# Edits to a minibinder against SPCG_0205

The target was UPF0297 protein SPCG_0205 from Streptococcus pneumoniae.

Target sequence: MGFTEETVRFKLDDSNKKEISETLTDVYASLNDKGYNPINQIVGYVLSGDPAYVPRYNNARNQIRKYERDEIVEELVRYYLKGQGVDL

Starting binder sequence: SGPYNLSEEEAKRLIRAIERAIKLLKEAFGDNPPPDAVIVLEILFAILEALAEEVEDEEMKKAIEELKKALKKMMKAAEQ

In silico complex, binder last:
Amino acid sequence: MGFTEETVRFKLDDSNKKEISETLTDVYASLNDKGYNPINQIVGYVLSGDPAYVPRYNNARNQIRKYERDEIVEELVRYYLKGQGVDL
Amino acid sequence: SGPYNLSEEEAKRLIRAIERAIKLLKEAFGDNPPPDAVIVLEILFAILEALAEEVEDEEMKKAIEELKKALKKMMKAAEQ
């Protein structure tokens, strides 16, 4: 293991924060993998702010906590449209 | 207030976010969204249903009902 320059390692740690769209993809996949209804769980989180609606699997709970609830709603749609090839 | 402990300001932000989300969907698909849009439309609709239970302000209730109508039209089209 080569010693990574502290500046490079520090920048990589800062730049490793996920975009909100990537976070929602991970959350949705984690919910499906655990047999939850993703719609009900996402709605529960958005309305309550209770992270218990999101499983800890794949760090999804910690990732989704970084966003305001209204940001999640709008980004859900932007992410879906991006996946459909819609240029935003 | 309701079961979700939402402030009036949080409810307004959610309503505005859903309004913008519906605009984006209409810009992309018009009144003919594809069938796979139903999941996203259902999420938005479910949030509005819960918001209608939380808010007491009549203007916000009217806004919620208007947005629910738009989503219902889009969901109906997506299922056909």
């Amino acid at each position: 293991m080569g010693f990574t320059e502290e500046t490079v390692r520090f920048k990589l740690d800062d730049s490793n924060k996920k975009e909100i769209s990537e976070t929602l993809t991970d959350v949705y996949a984690s919910l499906n993998d655990k047999g939850y209804n993703p719609i009900n769980q996402i709605v529960g989180y958005v309305l309550s702010g209770d992270p218990a609606y999101v499983p800890r699997y794949n760090n999804a709970r910690n990732q989704i906590r970084k966003y305001e609830r209204d940001e999640i709603v709008e980004e859900l749609v932007r992410y879906y449209l991006k996946g459909q090839g819609v240029d935003l | 207030s309701g079961p979700y402990n939402l402030s009036e300001e949080e409810a307004k932000r959610l309503i505005r976010a859903i309004e913008r989300a519906i605009k984006l969907l209409k810009e992309a698909f018009g009144d003919n969204p594809p069938p796979d849009a139903v999941i996203v439309l259902e999420i938005l609709f479910a949030i509005l249903e819960a918001l209608a239970e939380e808010v007491e302000d009549e203007e916000m209730k009217k806004a919620i009902e208007e947005l629910k109508k738009a989503l219902k039209k889009m969901m109906k089209a997506a299922e056909q």

All structures and binding effects were computed, not measured.

## Trial 1

When glycine 2 to asparagine, alanine 21 to glycine and glutamate 42 to serine were introduced into the binder, predicted binding stayed about the same. On the first helix, Gly21 lacked the methyl group that had rested against target Val77. Ser42 lost a marginal contact with target Ile39, and position 2 had no steady partner. The starting design remained the baseline.

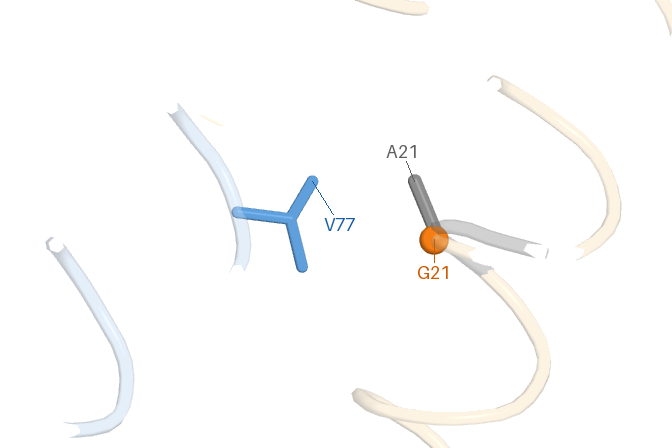
Alanine 21 to glycine beside target Val77, with the old side chain gray, the new orange and target residues blue. Each close-up shows one of several predicted models, with close polar atoms joined by dashes; the text follows the consensus of the predictions, so the two can differ.

## Trial 2

Following isoleucine 43 to phenylalanine, alanine 46 to arginine and isoleucine 47 to leucine, all on the second helix, the binder was predicted to bind more strongly. Phe43 kept target Ile39 and Leu76 and added Ile42, Val43 and Val73. Binder Leu47 extended its reach from target Val43 to Val46, Leu47 and Val73. Position 46 exchanged packing against target Val43 for a hydrogen bond to Asn40.

Fuller coverage of this hydrophobic surface may explain the gain, although no edit was isolated. All three entered the baseline.

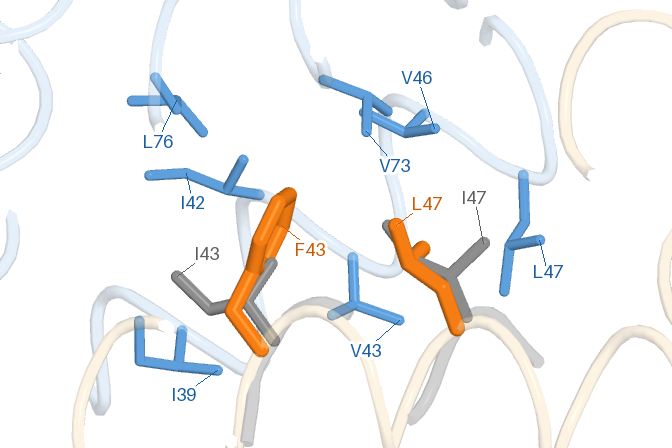
Isoleucine 43 to phenylalanine and isoleucine 47 to leucine among target Ile39, Ile42, Val43, Val46, Leu47, Val73 and Leu76.

## Trial 3

In terms of predicted binding, isoleucine 39 to phenylalanine with phenylalanine 43 to leucine was neither a gain nor a loss. Binder Phe39 added target Tyr28, while the smaller Leu43 retained only target Ile42 and Leu76. These changes may have offset each other, and neither was kept.

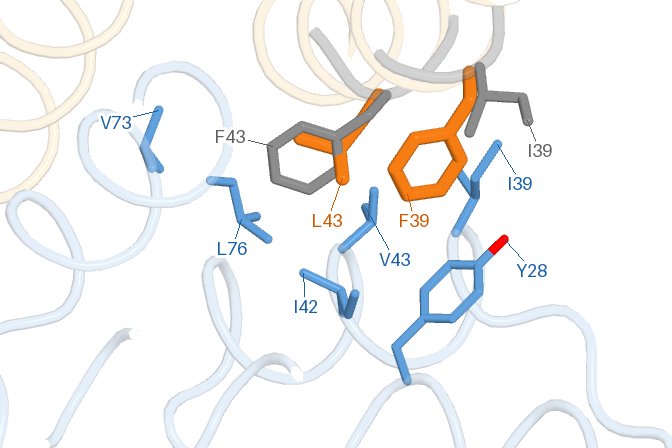
Phenylalanine 43 to leucine and isoleucine 39 to phenylalanine near target Tyr28, Ile39, Ile42 and Leu76.

## Trial 4

Asparagine 5 to glycine with alanine 50 to glycine gave a slightly better predicted binder, which became the baseline. Loop position 5 had no steady target contact in either form, and Gly50 only grazed target Leu47, against which alanine had packed. The contacts did not explain the gain.

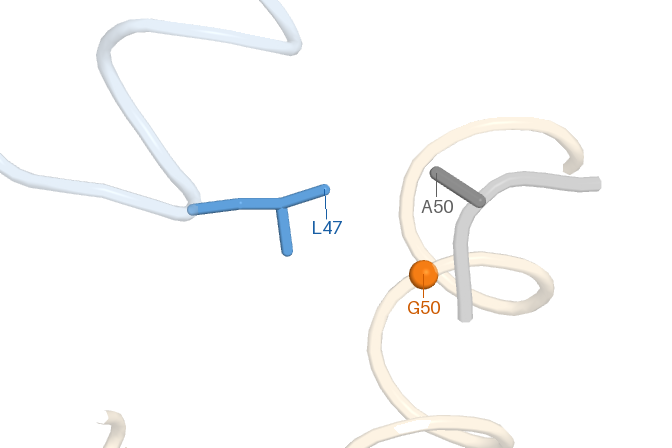
Alanine 50 to glycine beside target Leu47.

## Trial 5

With phenylalanine 29 to valine and isoleucine 39 to tyrosine, affinity was expected to stay about level. Binder Phe29, on the first helix, had lain against target Tyr80, Leu81 and Gln84, whereas the shorter valine scarcely reached Leu81. Binder Tyr39 only brushed target Ile39. New packing elsewhere, including binder Val40 against target Leu76, may have compensated. The baseline was unchanged.

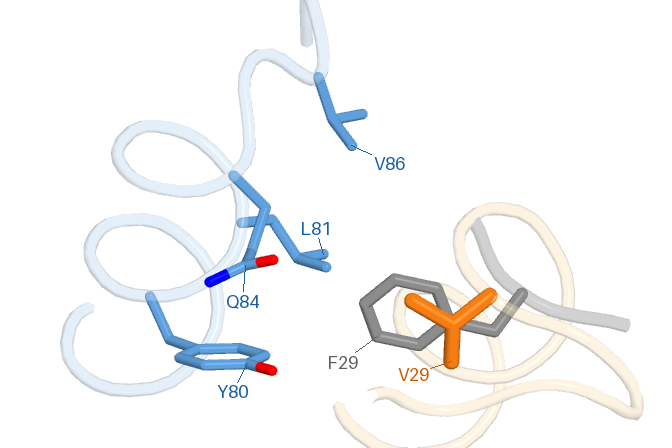
Phenylalanine 29 to valine near target Tyr80, Leu81, Gln84 and Val86.

## Trial 6

In the presence of alanine 21 to glycine, leucine 48 to alanine and glutamate 53 to arginine, modelled binding appeared unaffected. Gly21 again loosened contact with target Val77, while second-helix positions 48 and 53 had no lasting target partners before or after. The edits were not carried forward.

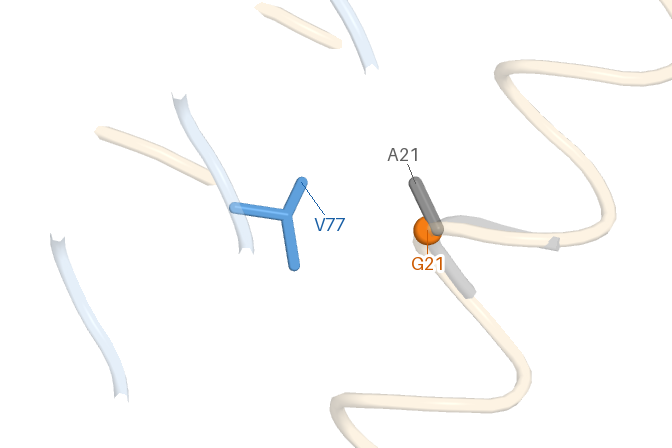
Alanine 21 to glycine beside target Val77.

## Trial 7

When leucine 6 to valine and alanine 21 to glycine were introduced, predicted binding improved slightly. In the binder's opening loop, Leu6 had only skimmed target Leu47 and Arg69, whereas Val6 settled against Leu47. Gly21 made little contact with target Val77.

Because Gly21 had appeared in two neutral trials, the valine's hydrophobic packing seemed the likelier cause, though it was not tested alone. Both edits entered the baseline.

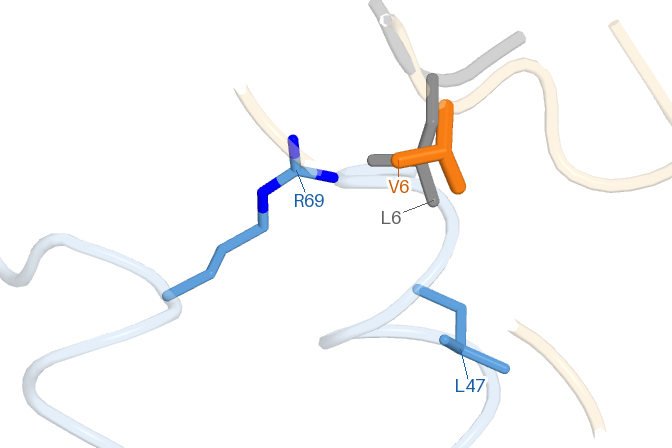
Leucine 6 to valine near target Leu47 and Arg69.

## Trial 8

Following glutamate 19 to arginine and aspartate 31 to glycine, the binder was predicted to bind about as strongly as before. Neither position 19, on the first helix, nor position 31, in the following loop, engaged the target in either form, which may explain why the charge changes mattered little. The baseline stood.

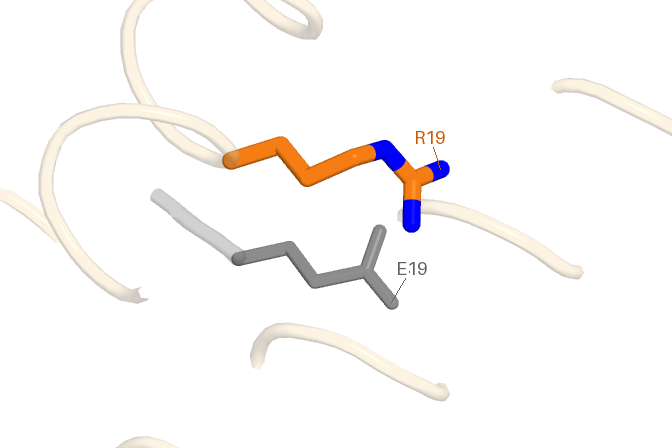
Glutamate 19 to arginine, with no target residue close enough to draw.

## Trial 9

For computed binding, the combination of glutamate 53 to arginine, lysine 72 to arginine and glutamate 79 to serine was neither an advance nor a setback. Position 53 lay on the second helix and the others on the third, all without steady target contact before or after. None was retained.

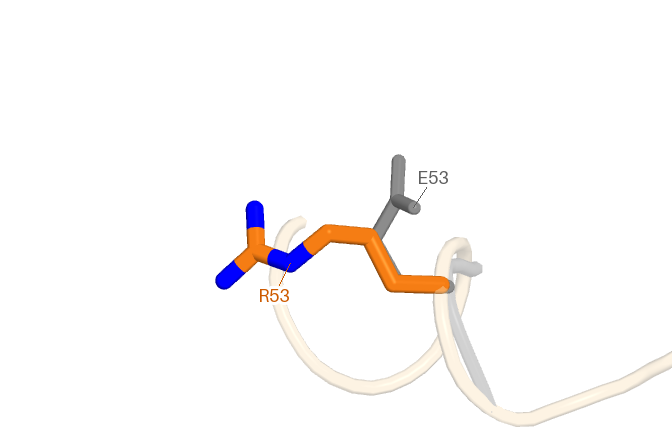
Glutamate 53 to arginine, with no target residue near enough to show.

## Trial 10

Proline 3 to arginine with leucine 48 to alanine gave a slightly worse predicted binder. Neither position held a target contact in either form, so direct interactions did not explain the decline. Losing a rigid loop proline or a bulky helix leucine might have altered the binder's own structure, although Ala48 had been tolerated in trial 6. The baseline was kept.

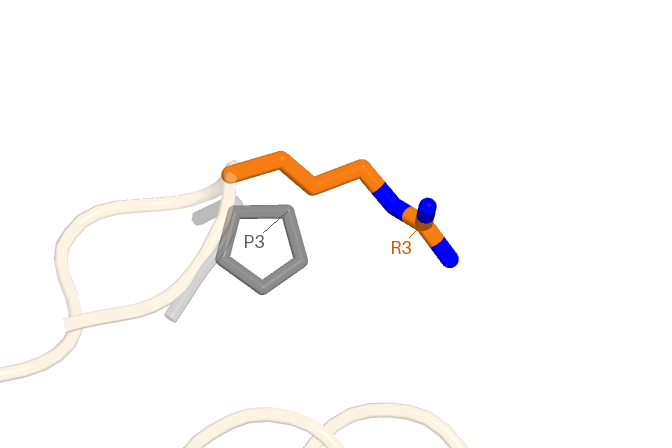
Proline 3 to arginine, with no target residue within drawing range.

## Trial 11

With isoleucine 18 to valine, glutamate 27 to lysine and arginine 46 to glutamate, affinity was expected to hold roughly steady. Binder position 46 lost its hydrogen bond to target Asn40 and instead leaned on Ile39. Lys27 gained contact with target Leu88, and position 18 remained at the fringe of target Val73. The hydrogen bond thus seemed dispensable in this combination. The baseline did not change.

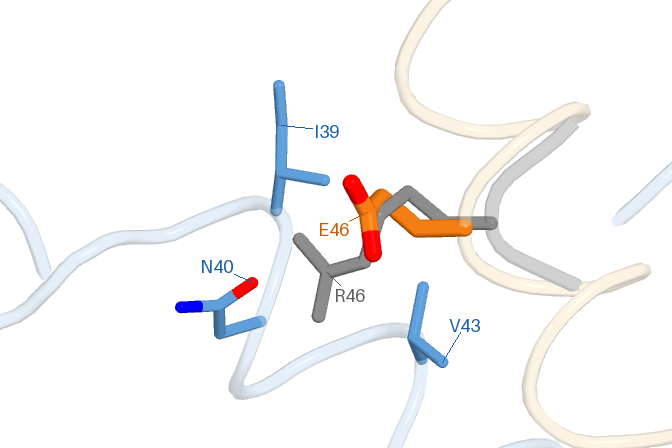
Arginine 46 to glutamate near target Ile39, Asn40 and Val43.

## Trial 12

In the presence of arginine 13 to tyrosine and leucine 14 to tryptophan, modelled binding appeared diminished. On the first helix, Tyr13 gained a hydrogen bond to target Asp70, and Trp14 added target Leu47 and Val73 to the leucine's contacts with Val46, Arg69 and Asp70. However, binder Glu10 lost its salt bridge to target Arg69, and binder Ala17 lost its packing against target Asp70 and Val73.

The bulky rings may have disturbed the seating of the helix, and removing a positive charge near target Asp70 may also have hurt. Both edits were discarded.

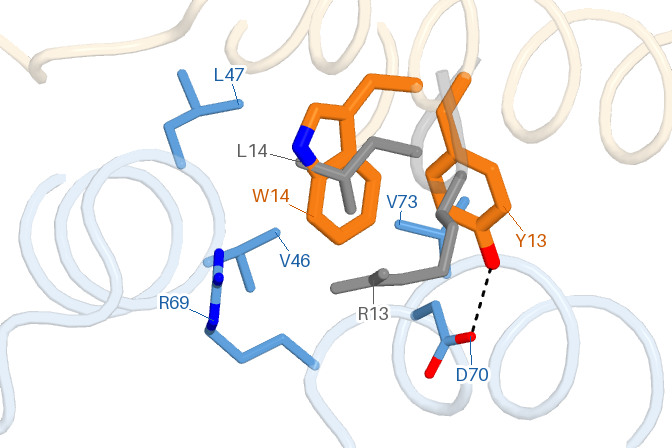
Leucine 14 to tryptophan and arginine 13 to tyrosine among target Val46, Leu47, Arg69, Asp70 and Val73.

## Trial 13

When phenylalanine 43 to glutamine and arginine 46 to glutamate were introduced, predicted binding changed little. Gln43 gave up target Ile42, Val73 and Leu76 but lay against Ile39 and Val43. It also took over hydrogen bonding to target Asn40 from position 46, where glutamate merely grazed target Leu47. This polar contact may have helped offset the lost packing. The baseline was retained.

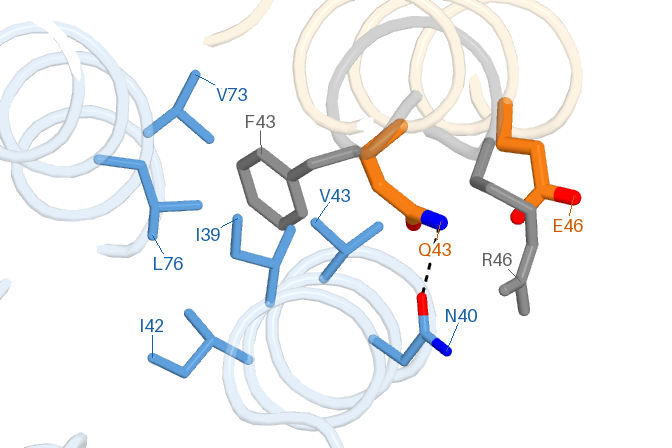
Phenylalanine 43 to glutamine and arginine 46 to glutamate near target Ile39, Asn40, Ile42 and Val43.

## Trial 14

Following valine 6 to leucine and arginine 20 to tyrosine, the binder was predicted to bind about as well as before. Restoring Leu6 loosened contact with target Leu47. Position 20 traded a salt bridge with target Glu74 for packing against Arg9, Glu74 and Arg78 and a hydrogen bond to Arg78. Gains and losses may have balanced, and neither edit was kept.

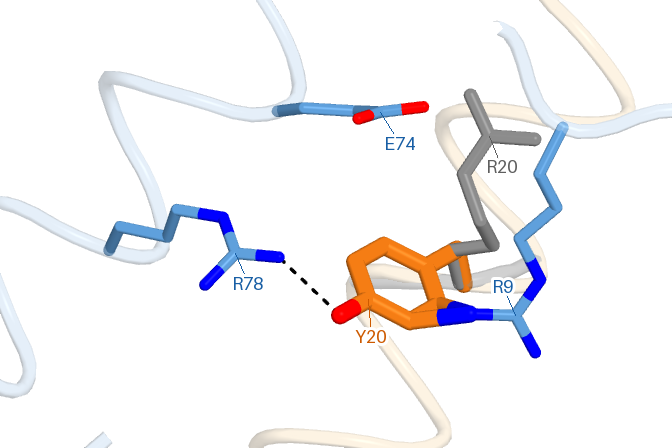
Arginine 20 to tyrosine near target Arg9, Glu74 and Arg78, with the old binder laid onto the new pose.

## Trial 15

In terms of predicted binding, alanine 37 to methionine with valine 40 to methionine was neither a gain nor a loss. On the second helix, Met40 added target Leu76 to Val77 and Tyr80. Met37 preserved the backbone hydrogen bond to target Tyr80, but binder positions 29, 36 and 37 stopped packing against that ring, perhaps crowded by the longer side chains. The baseline stood.

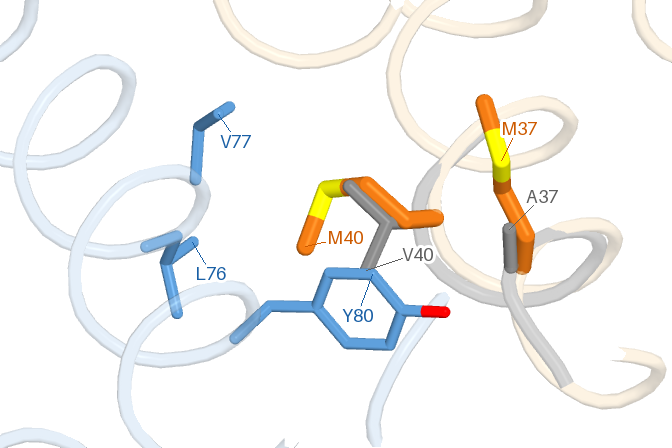
Valine 40 to methionine and alanine 37 to methionine near target Leu76, Val77 and Tyr80.

## Final design

The best design was the baseline from trial 7, carrying Gly5, Val6, Gly21, Phe43, Arg46, Leu47 and Gly50. Its predicted binding was far better than that of the starting design, with moderate confidence in the modelled interface.

Final binder sequence: SGPYGVSEEEAKRLIRAIERGIKLLKEAFGDNPPPDAVIVLEFLFRLLEGLAEEVEDEEMKKAIEELKKALKKMMKAAEQ

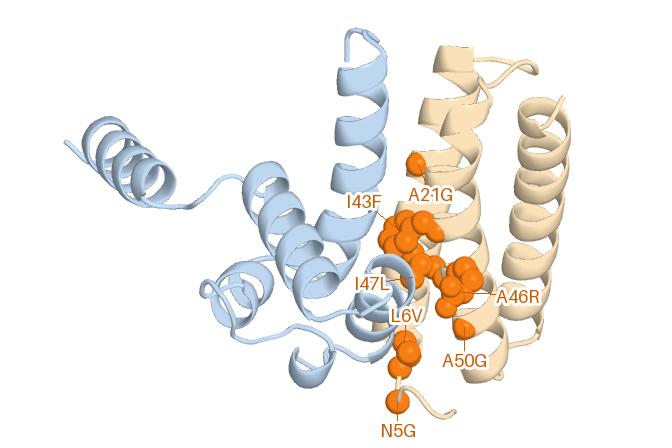
The final complex, with the target pale blue, the binder pale orange and side chains that differ from the start as orange spheres.

## What the target wanted from a binder

The predictions favored hydrophobic coverage of target Ile42, Val43, Val46, Leu47, Val73 and Leu76, supplied by binder Phe43 and Leu47 and flanked by Tyr4, Val6, Leu14 and Leu51. Phe43 and Arg46 arrived with the clearest gain, yet neither appeared essential: alongside other edits, position 43 tolerated leucine or glutamine, and position 46 tolerated glutamate. Glycine sufficed at binder positions 21 and 50.

The favored design also covered target Val77, Tyr80 and Leu81 with nonpolar binder residues Leu24, Leu25, Phe29, Val40 and Leu44, while binder Asp36 and the Ala37 backbone hydrogen-bonded to target Tyr80. Binder Glu10 and Arg20 supplied opposite charges to target Arg69 and Glu74, respectively. Many of these positions were never varied, so their necessity remained untested.

The predictions argued against pairing large aromatics at binder positions 13 and 14, where arginine and leucine fared better, and more mildly against combining Arg3 with Ala48. They suggested avoiding added bulk that wins local contacts at the expense of neighboring packing and salt bridges.